The target was nucleoid-associated protein DCK95_05025 from Anaerolineae: MARGQKGLMDSENLMGQMREMQEHLKVAQKELEKEEISADVRGGAIKITFTGAQECKSVEIDPELLKTLDAAALEGLMMDVINKGLDRVRKHTMKKLGPISGMGR

The starting antibody Fv, numbered sequentially along each chain, was: VH: QVQLVQSGAEVKKPGASVKVSCKASGYTDDDSSTNWVRQAPGQGLEWIGVIFLERGFKWLDQKFKDRVTITVDKSTSTAYMELSSLRSEDTAVYYCARDSEDVIGWAYWGQGTLVTVSS VL: EIVLTQSPATLSLSPGERATLSCRASESLGLFGMEALNWFQQKPGQPPKLLIHAASTLESGVPSRFSGSGSGTDFTLTISSLEPEDFAVYFCQQQASFPPTFGGGTKVEIK

The two are predicted to dock like this:
Amino acid sequence: MARGQKGLMDSENLMGQMREMQEHLKVAQKELEKEEISADVRGGAIKITFTGAQECKSVEIDPELLKTLDAAALEGLMMDVINKGLDRVRKHTMKKLGPISGMGR
Amino acid sequence: QVQLVQSGAEVKKPGASVKVSCKASGYTDDDSSTNWVRQAPGQGLEWIGVIFLERGFKWLDQKFKDRVTITVDKSTSTAYMELSSLRSEDTAVYYCARDSEDVIGWAYWGQGTLVTVSS
Amino acid sequence: EIVLTQSPATLSLSPGERATLSCRASESLGLFGMEALNWFQQKPGQPPKLLIHAASTLESGVPSRFSGSGSGTDFTLTISSLEPEDFAVYFCQQQASFPPTFGGGTKVEIK
């Protein structure tokens, strides 16, 4: 247990922390990939849902709103809701993984 | 909307321990984390540690690792921070802080708990 | 750990003037296509109040005279025209890596 053992214990403690971090990251990554993150515009009349893996799962458009739009208006609203949804996915990813991922840089 | 309510101010002697509570009300987000920060009089902010609520993963600043314990009671939505072997340098306001669903930064802060360590 | 250096330490200004506060990081704060840099305001006896997250995103309820900019290692908080309630201490904070760290603060005070 002598003088060199404190250095070994510090090294083993670091490896233990790294293993816990890696396990937490693995679990968090898998959970994130299954989570659904939604965004909407026009009070919910257009809603898009992404997974945390940035896969689009659904797009919902209120038929009554659609009757009032030409293609240019719809294109603008779709661009807005898609970008809003992708922004929410990035923010959620940062919250779940960010500081832990930064440690491995 | 989340509100964080902390336990009241404490006066302690050197060598004692203090346990500060942080109860969340309104909305509970299992994907969030609770951070503990302190601020000595007239000083900046010093991070103590974090606990992630869903799995209990913790990371403690090395400065505090041997003296601090962070826990959570999910049934009461209450996080705890216990600091042992108190010294006069531990006199500070202790805060809990949490992120929100749509915000990366810590949007929710407890009111602070003044811990005074004096003989 | 990532060191945040704020300048100036004190900024003495009058109401109506523009305040420009600097925060410099020892490492890049870019992560997942965002800048993991936040700005807080703190008044005596109060907890910090989040003003800006992700370098430039203004928090709900924060007046539009506040803005944030920058990327990588250099960040700026701007108050376009100081109001009496804006005289406070301002901190930057990074969340790009554990441990999260804070700048030393910039005190904005009445000239």

All structures and binding effects here are model predictions, and experiments might show something different.

The first mutant changed heavy-chain F to Y at position 52, where the phenylalanine rested against target H24. The edit was predicted to be harmless but no improvement, so the starting design remained the running best. The tyrosine only grazed target H24, K95, P99 and I100, apparently finding no use for its hydroxyl.

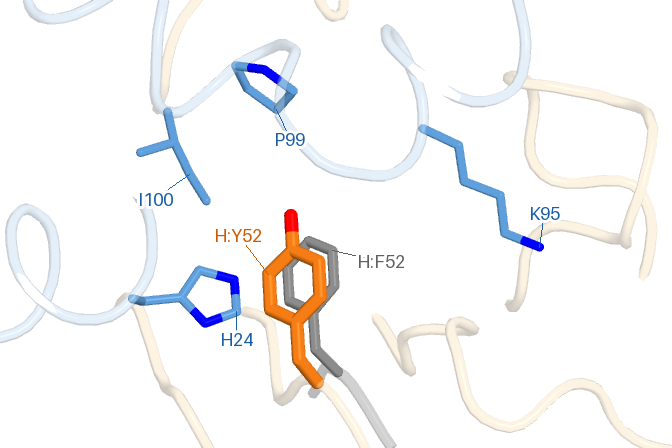
Heavy-chain F to Y at position 52, with the old side chain gray, the new one orange, and target H24, K95, P99 and I100 blue. These views use one predicted model apiece and draw its polar contacts as dashes; the text counts only contacts that most of the models share.

Next came light-chain F to V at position 32 and F to L at position 98. F32 had covered target T93, M94, L97, G98 and S101, while F98 lay against target P99, I100 and M103. The pair came out behind in the prediction. Valine kept only T93, and leucine lost I100 and a backbone hydrogen bond to P99. Reduced nonpolar contact at either site could have been responsible.

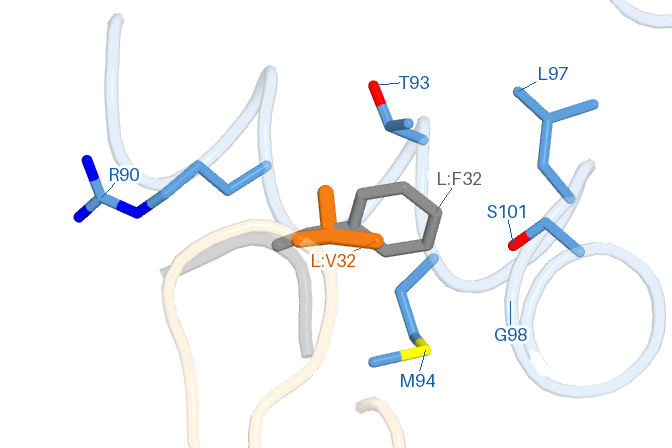
Light-chain F to V at position 32, with target T93, M94, L97, G98 and S101.

Light-chain T to E at position 57 replaced a threonine that just brushed target K91. This edit was expected to help, and it joined the running best. The glutamate formed a salt bridge with K91, and heavy-chain E101 gained one with target R88. These attractions probably outweighed repulsion from nearby target D87.

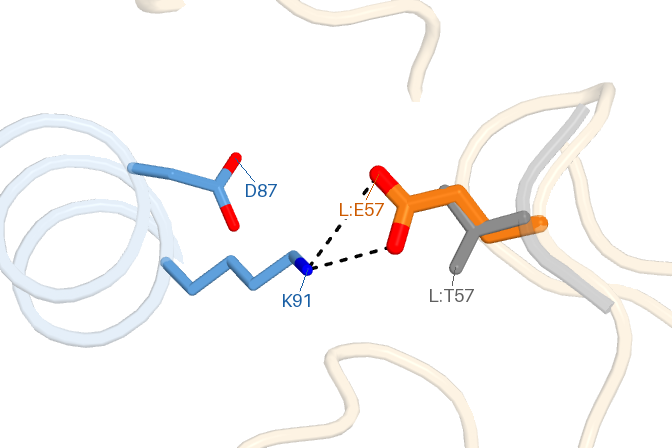
Light-chain T to E at position 57, with target D87 and K91.

Heavy-chain W to R at position 59 was paired with light-chain F to Y at position 98. The tryptophan had touched target M21 and M103, and the phenylalanine target P99, I100 and M103. Together they were predicted to be harmful. Arginine kept M21 and hydrogen-bonded to the P99 backbone, while tyrosine retained only its packing against P99. Neither covered M103, suggesting a poorer hydrophobic fit.

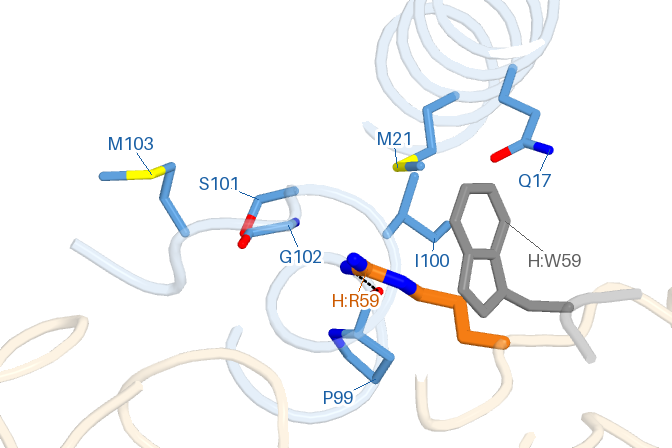
Heavy-chain W to R at position 59, with target M21, P99 and M103.

Another mutant combined heavy-chain F to Y at position 57, beside target H24, with light-chain L to W at position 31, against target M94 and G98. In the prediction, it came out behind. Tyrosine kept H24 and tryptophan added target T93, but light-chain F32 lost T93 and M94, as though crowded out by its bulkier neighbor. Heavy-chain D31 also lost its salt bridge to target K96.

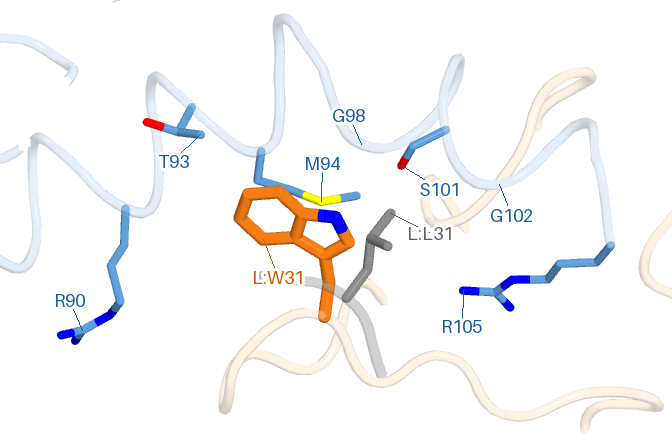
Light-chain L to W at position 31, with target T93, M94 and G98.

Heavy-chain F to L at position 52 and S to L at position 100 arrived with light-chain A to K at position 96 and S to N at position 97. On the target, F52 had grazed K95, S100 had hydrogen-bonded to it through the backbone, A96 had skimmed G98, P99 and G102, and S97 had rested on G102. The set was expected to hurt badly. The backbone bond survived and heavy-chain L52 brushed target H24, but both light-chain replacements merely grazed P99. The surface around G102 may suit small side chains, though no edit was isolated.

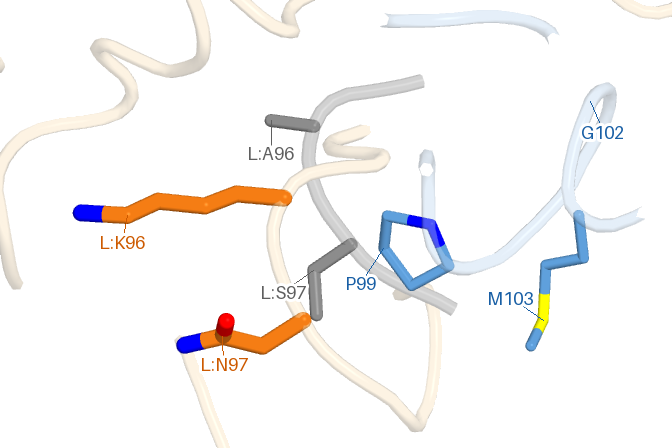
Light-chain A to K at position 96 and S to N at position 97, with target P99, G102 and M103.

Light-chain F to D at position 32 exchanged the ring spanning target T93, M94, L97, G98 and S101 for a short acid. This edit was predicted to be harmful. Aspartate scarcely reached T93, suggesting that this uncharged stretch of helix needed a broad, nonpolar partner.

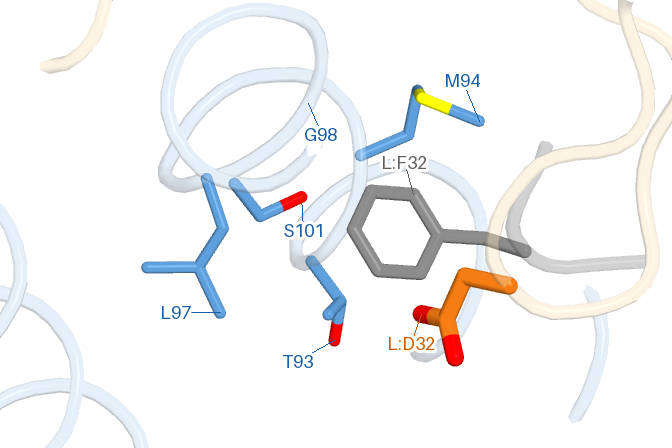
Light-chain F to D at position 32, with target T93, M94, L97, G98 and S101.

A light-chain mutant carried G to D at position 30, F to N at position 32, M to Y at position 34 and E to D at position 57. G30 had no stable partner, F32 covered its helical patch, M34 touched target R90, K91 and M94, and E57 paired with K91. It came out far behind in the prediction. D57 kept the salt bridge, but Y34 lost K91, while D30 and N32 only skimmed target R105 and R90, respectively. Losing the ring probably contributed, as may the loss of heavy-chain salt bridges to target R88.

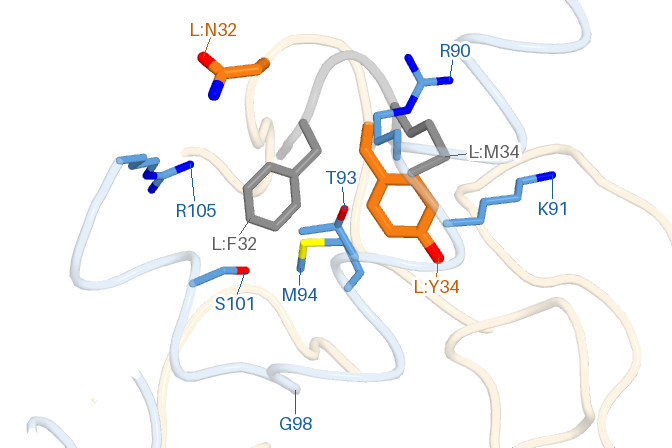
Light-chain F to N at position 32 and M to Y at position 34, with target R90, K91 and M94.

Heavy-chain F to Y at position 52 then returned alongside light-chain F to L at position 98. F52 had been grazing target K95, and F98 lay on target P99, I100 and M103. The combination was predicted to be helpful and became the running best. Tyrosine settled against I100, while leucine preserved the old contacts, including the backbone bond to P99. Since tyrosine alone had made little difference earlier, the gain plausibly came from leucine or from the pair fitting around I100.

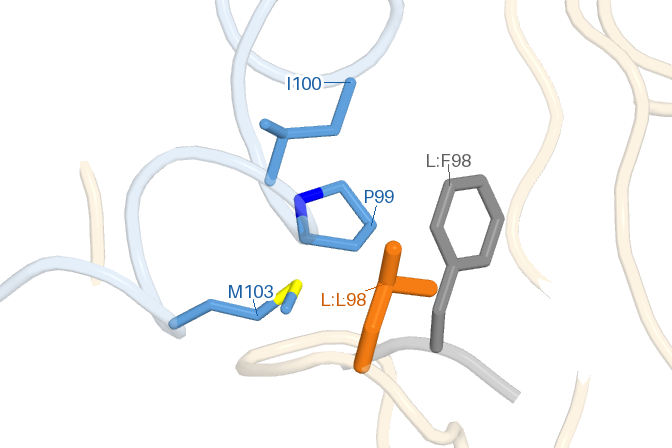
Light-chain F to L at position 98, with target P99, I100 and M103.

Heavy-chain D to N at position 102 and I to F at position 104 accompanied light-chain A to S at position 96 and L to Q at position 98. On the target, D102 had paired with R88, I104 had touched K91 and M94, A96 had made glancing contacts around P99, and L98 had covered P99, I100 and M103. These edits were expected to hurt greatly. The antibody could not be placed reliably, leaving no trustworthy contacts to explain why.

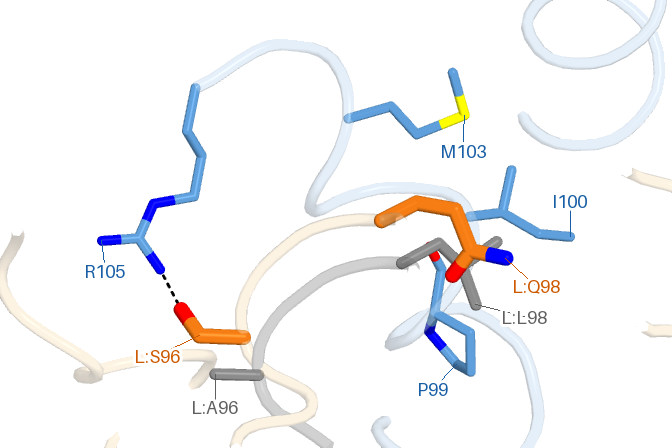
Light-chain L to Q at position 98 and A to S at position 96, with target P99, I100, M103 and R105.

The next pair was heavy-chain E to Y at position 54 and light-chain Q to E at position 95. E54 had bridged to target K96 while sitting near the like-charged target E31, and Q95 had brushed target M94 and P99. The mutant came out behind in the prediction. Tyrosine leaned on target V27 and E31, and light-chain E95 made only faint contacts. Losing the K96 bridge and another between heavy-chain E101 and target R88 may have been costly, as may adding an unpaired charge.

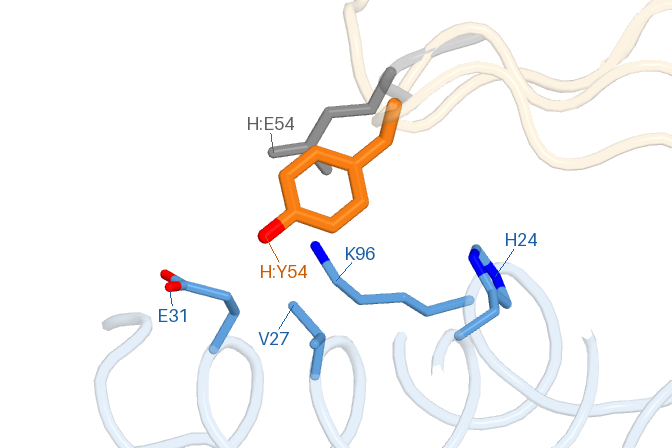
Heavy-chain E to Y at position 54, with target H24, V27, E31 and K96.

Heavy-chain D to S at position 99 came with light-chain F to P at position 32, E to D at position 57 and S to T at position 97. In order, the old residues had touched target K95, the patch around M94, K91 and G102. This mixture was predicted to be very harmful. D57 still paired with K91, but proline found no lasting contact, and S99 and T97 touched only lightly. Uncovering the helical patch was again a likely contributor.

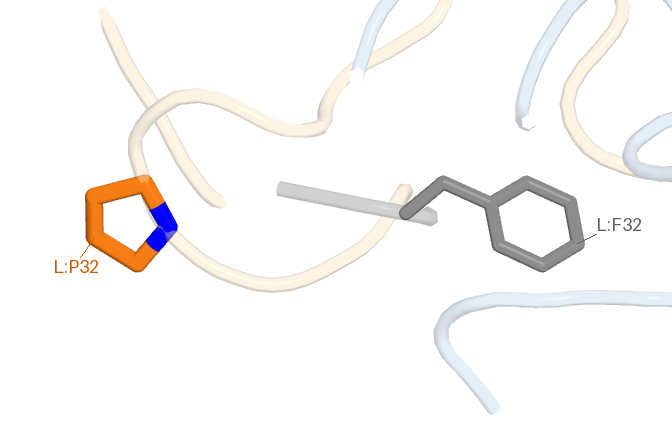
Light-chain F to P at position 32, with the old binder laid onto the new pose and no target residue close enough to draw.

Another mutant joined heavy-chain D to W at position 31, F to D at position 57 and E to Y at position 101 with light-chain M to E at position 34. D31 and E101 had formed salt bridges with target K96 and R88, respectively. F57 had covered target E20, M21, H24 and I100, and M34 target R90, K91 and M94. It came out far behind in the prediction. Both new rings met target H92, and E34 bridged to R90 and K91, but D57 held only H24. The gains apparently could not repay the lost packing and heavy-chain salt bridges.

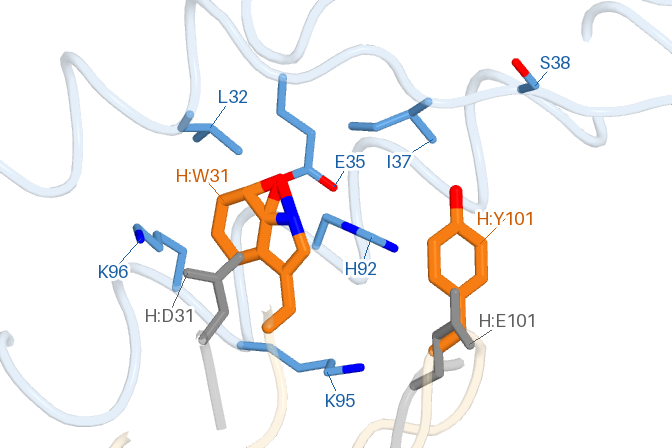
Heavy-chain D to W at position 31 and E to Y at position 101, with target L32, E35, H92, K95 and K96.

Heavy-chain I to Y at position 104 altered a residue nestled against target K91 and M94. The edit was expected to hurt. Tyrosine kept M94 but traded K91 for target K95 and P99. The contacts offered no clear explanation, though a compact aliphatic side chain may simply have fitted better.

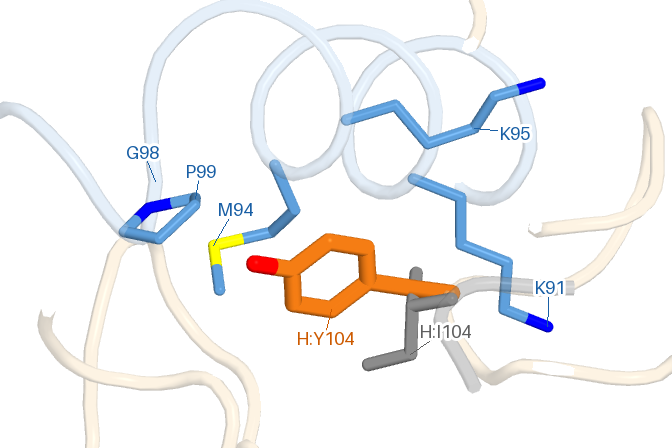
Heavy-chain I to Y at position 104, with target K91, M94, K95 and P99.

Heavy-chain L to P at position 53 and R to T at position 55 were combined with light-chain L to Q at position 31 and M to L at position 34. L53 had no regular partner, and R55 touched target V27 and bridged to target E31. L31 lay on target M94 and G98, and M34 on target R90, K91 and M94. This mutant came out ahead in the prediction and became the running best. Proline stayed off the target, and L34 kept the methionine's contacts. Threonine gave up the salt bridge but kept V27 and hydrogen-bonded to target H24, while glutamine added a bond to the G98 backbone. New hydrogen bonds with packing preserved may explain the gain, though no single edit could be credited.

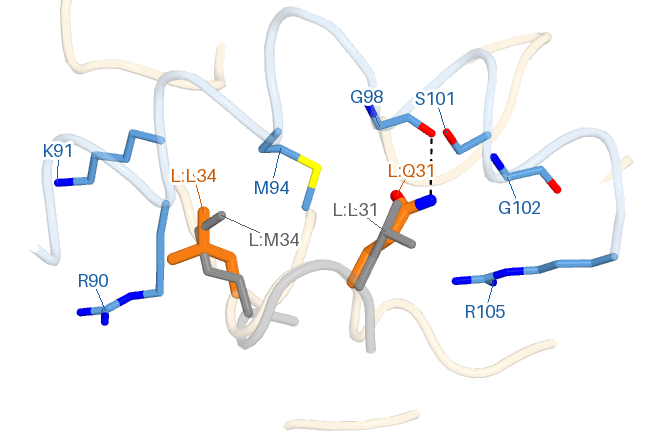
Light-chain L to Q at position 31 and M to L at position 34, with target R90, K91, M94 and G98.

That mutant was the best overall, far ahead of the start in the prediction and with a confidently modelled interface: VH: QVQLVQSGAEVKKPGASVKVSCKASGYTDDDSSTNWVRQAPGQGLEWIGVIYPETGFKWLDQKFKDRVTITVDKSTSTAYMELSSLRSEDTAVYYCARDSEDVIGWAYWGQGTLVTVSS VL: EIVLTQSPATLSLSPGERATLSCRASESLGQFGLEALNWFQQKPGQPPKLLIHAASELESGVPSRFSGSGSGTDFTLTISSLEPEDFAVYFCQQQASLPPTFGGGTKVEIK

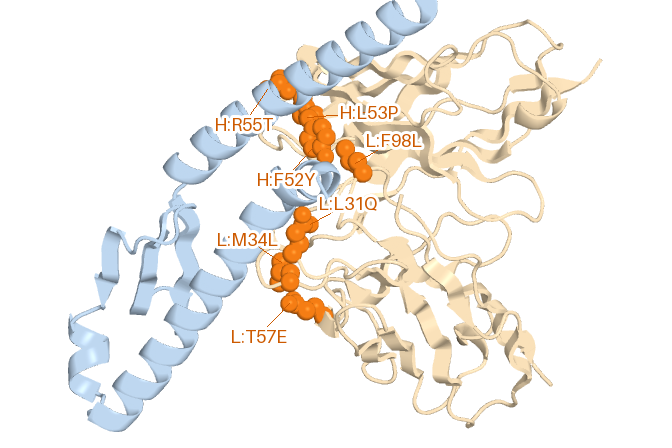
The whole final complex, with the target pale blue, the binder pale orange and side chains that differ from the start as orange spheres.

For this target, the predictions favored nonpolar coverage from target M94 to M103: an aromatic ring at light-chain 32 and aliphatic side chains at light-chain 34 and 98 and heavy-chain 104. Heavy-chain Y52, F57 and W59 extended that coverage from target I100 and M103 toward Q17, M21 and H24.

They also favored acids facing the target's basic residues, with light-chain E57 at K91 and heavy-chain E101 and D102 at R88. Hydrogen bonds from heavy-chain T55 and light-chain Q31, and small residues at light-chain 96 and 97, had support only from combined edits. The predictions argued most directly against aspartate at light-chain 32 and tyrosine at heavy-chain 104, and more tentatively against crowding light-chain F32 or trading established packing and salt bridges for new rings and charges.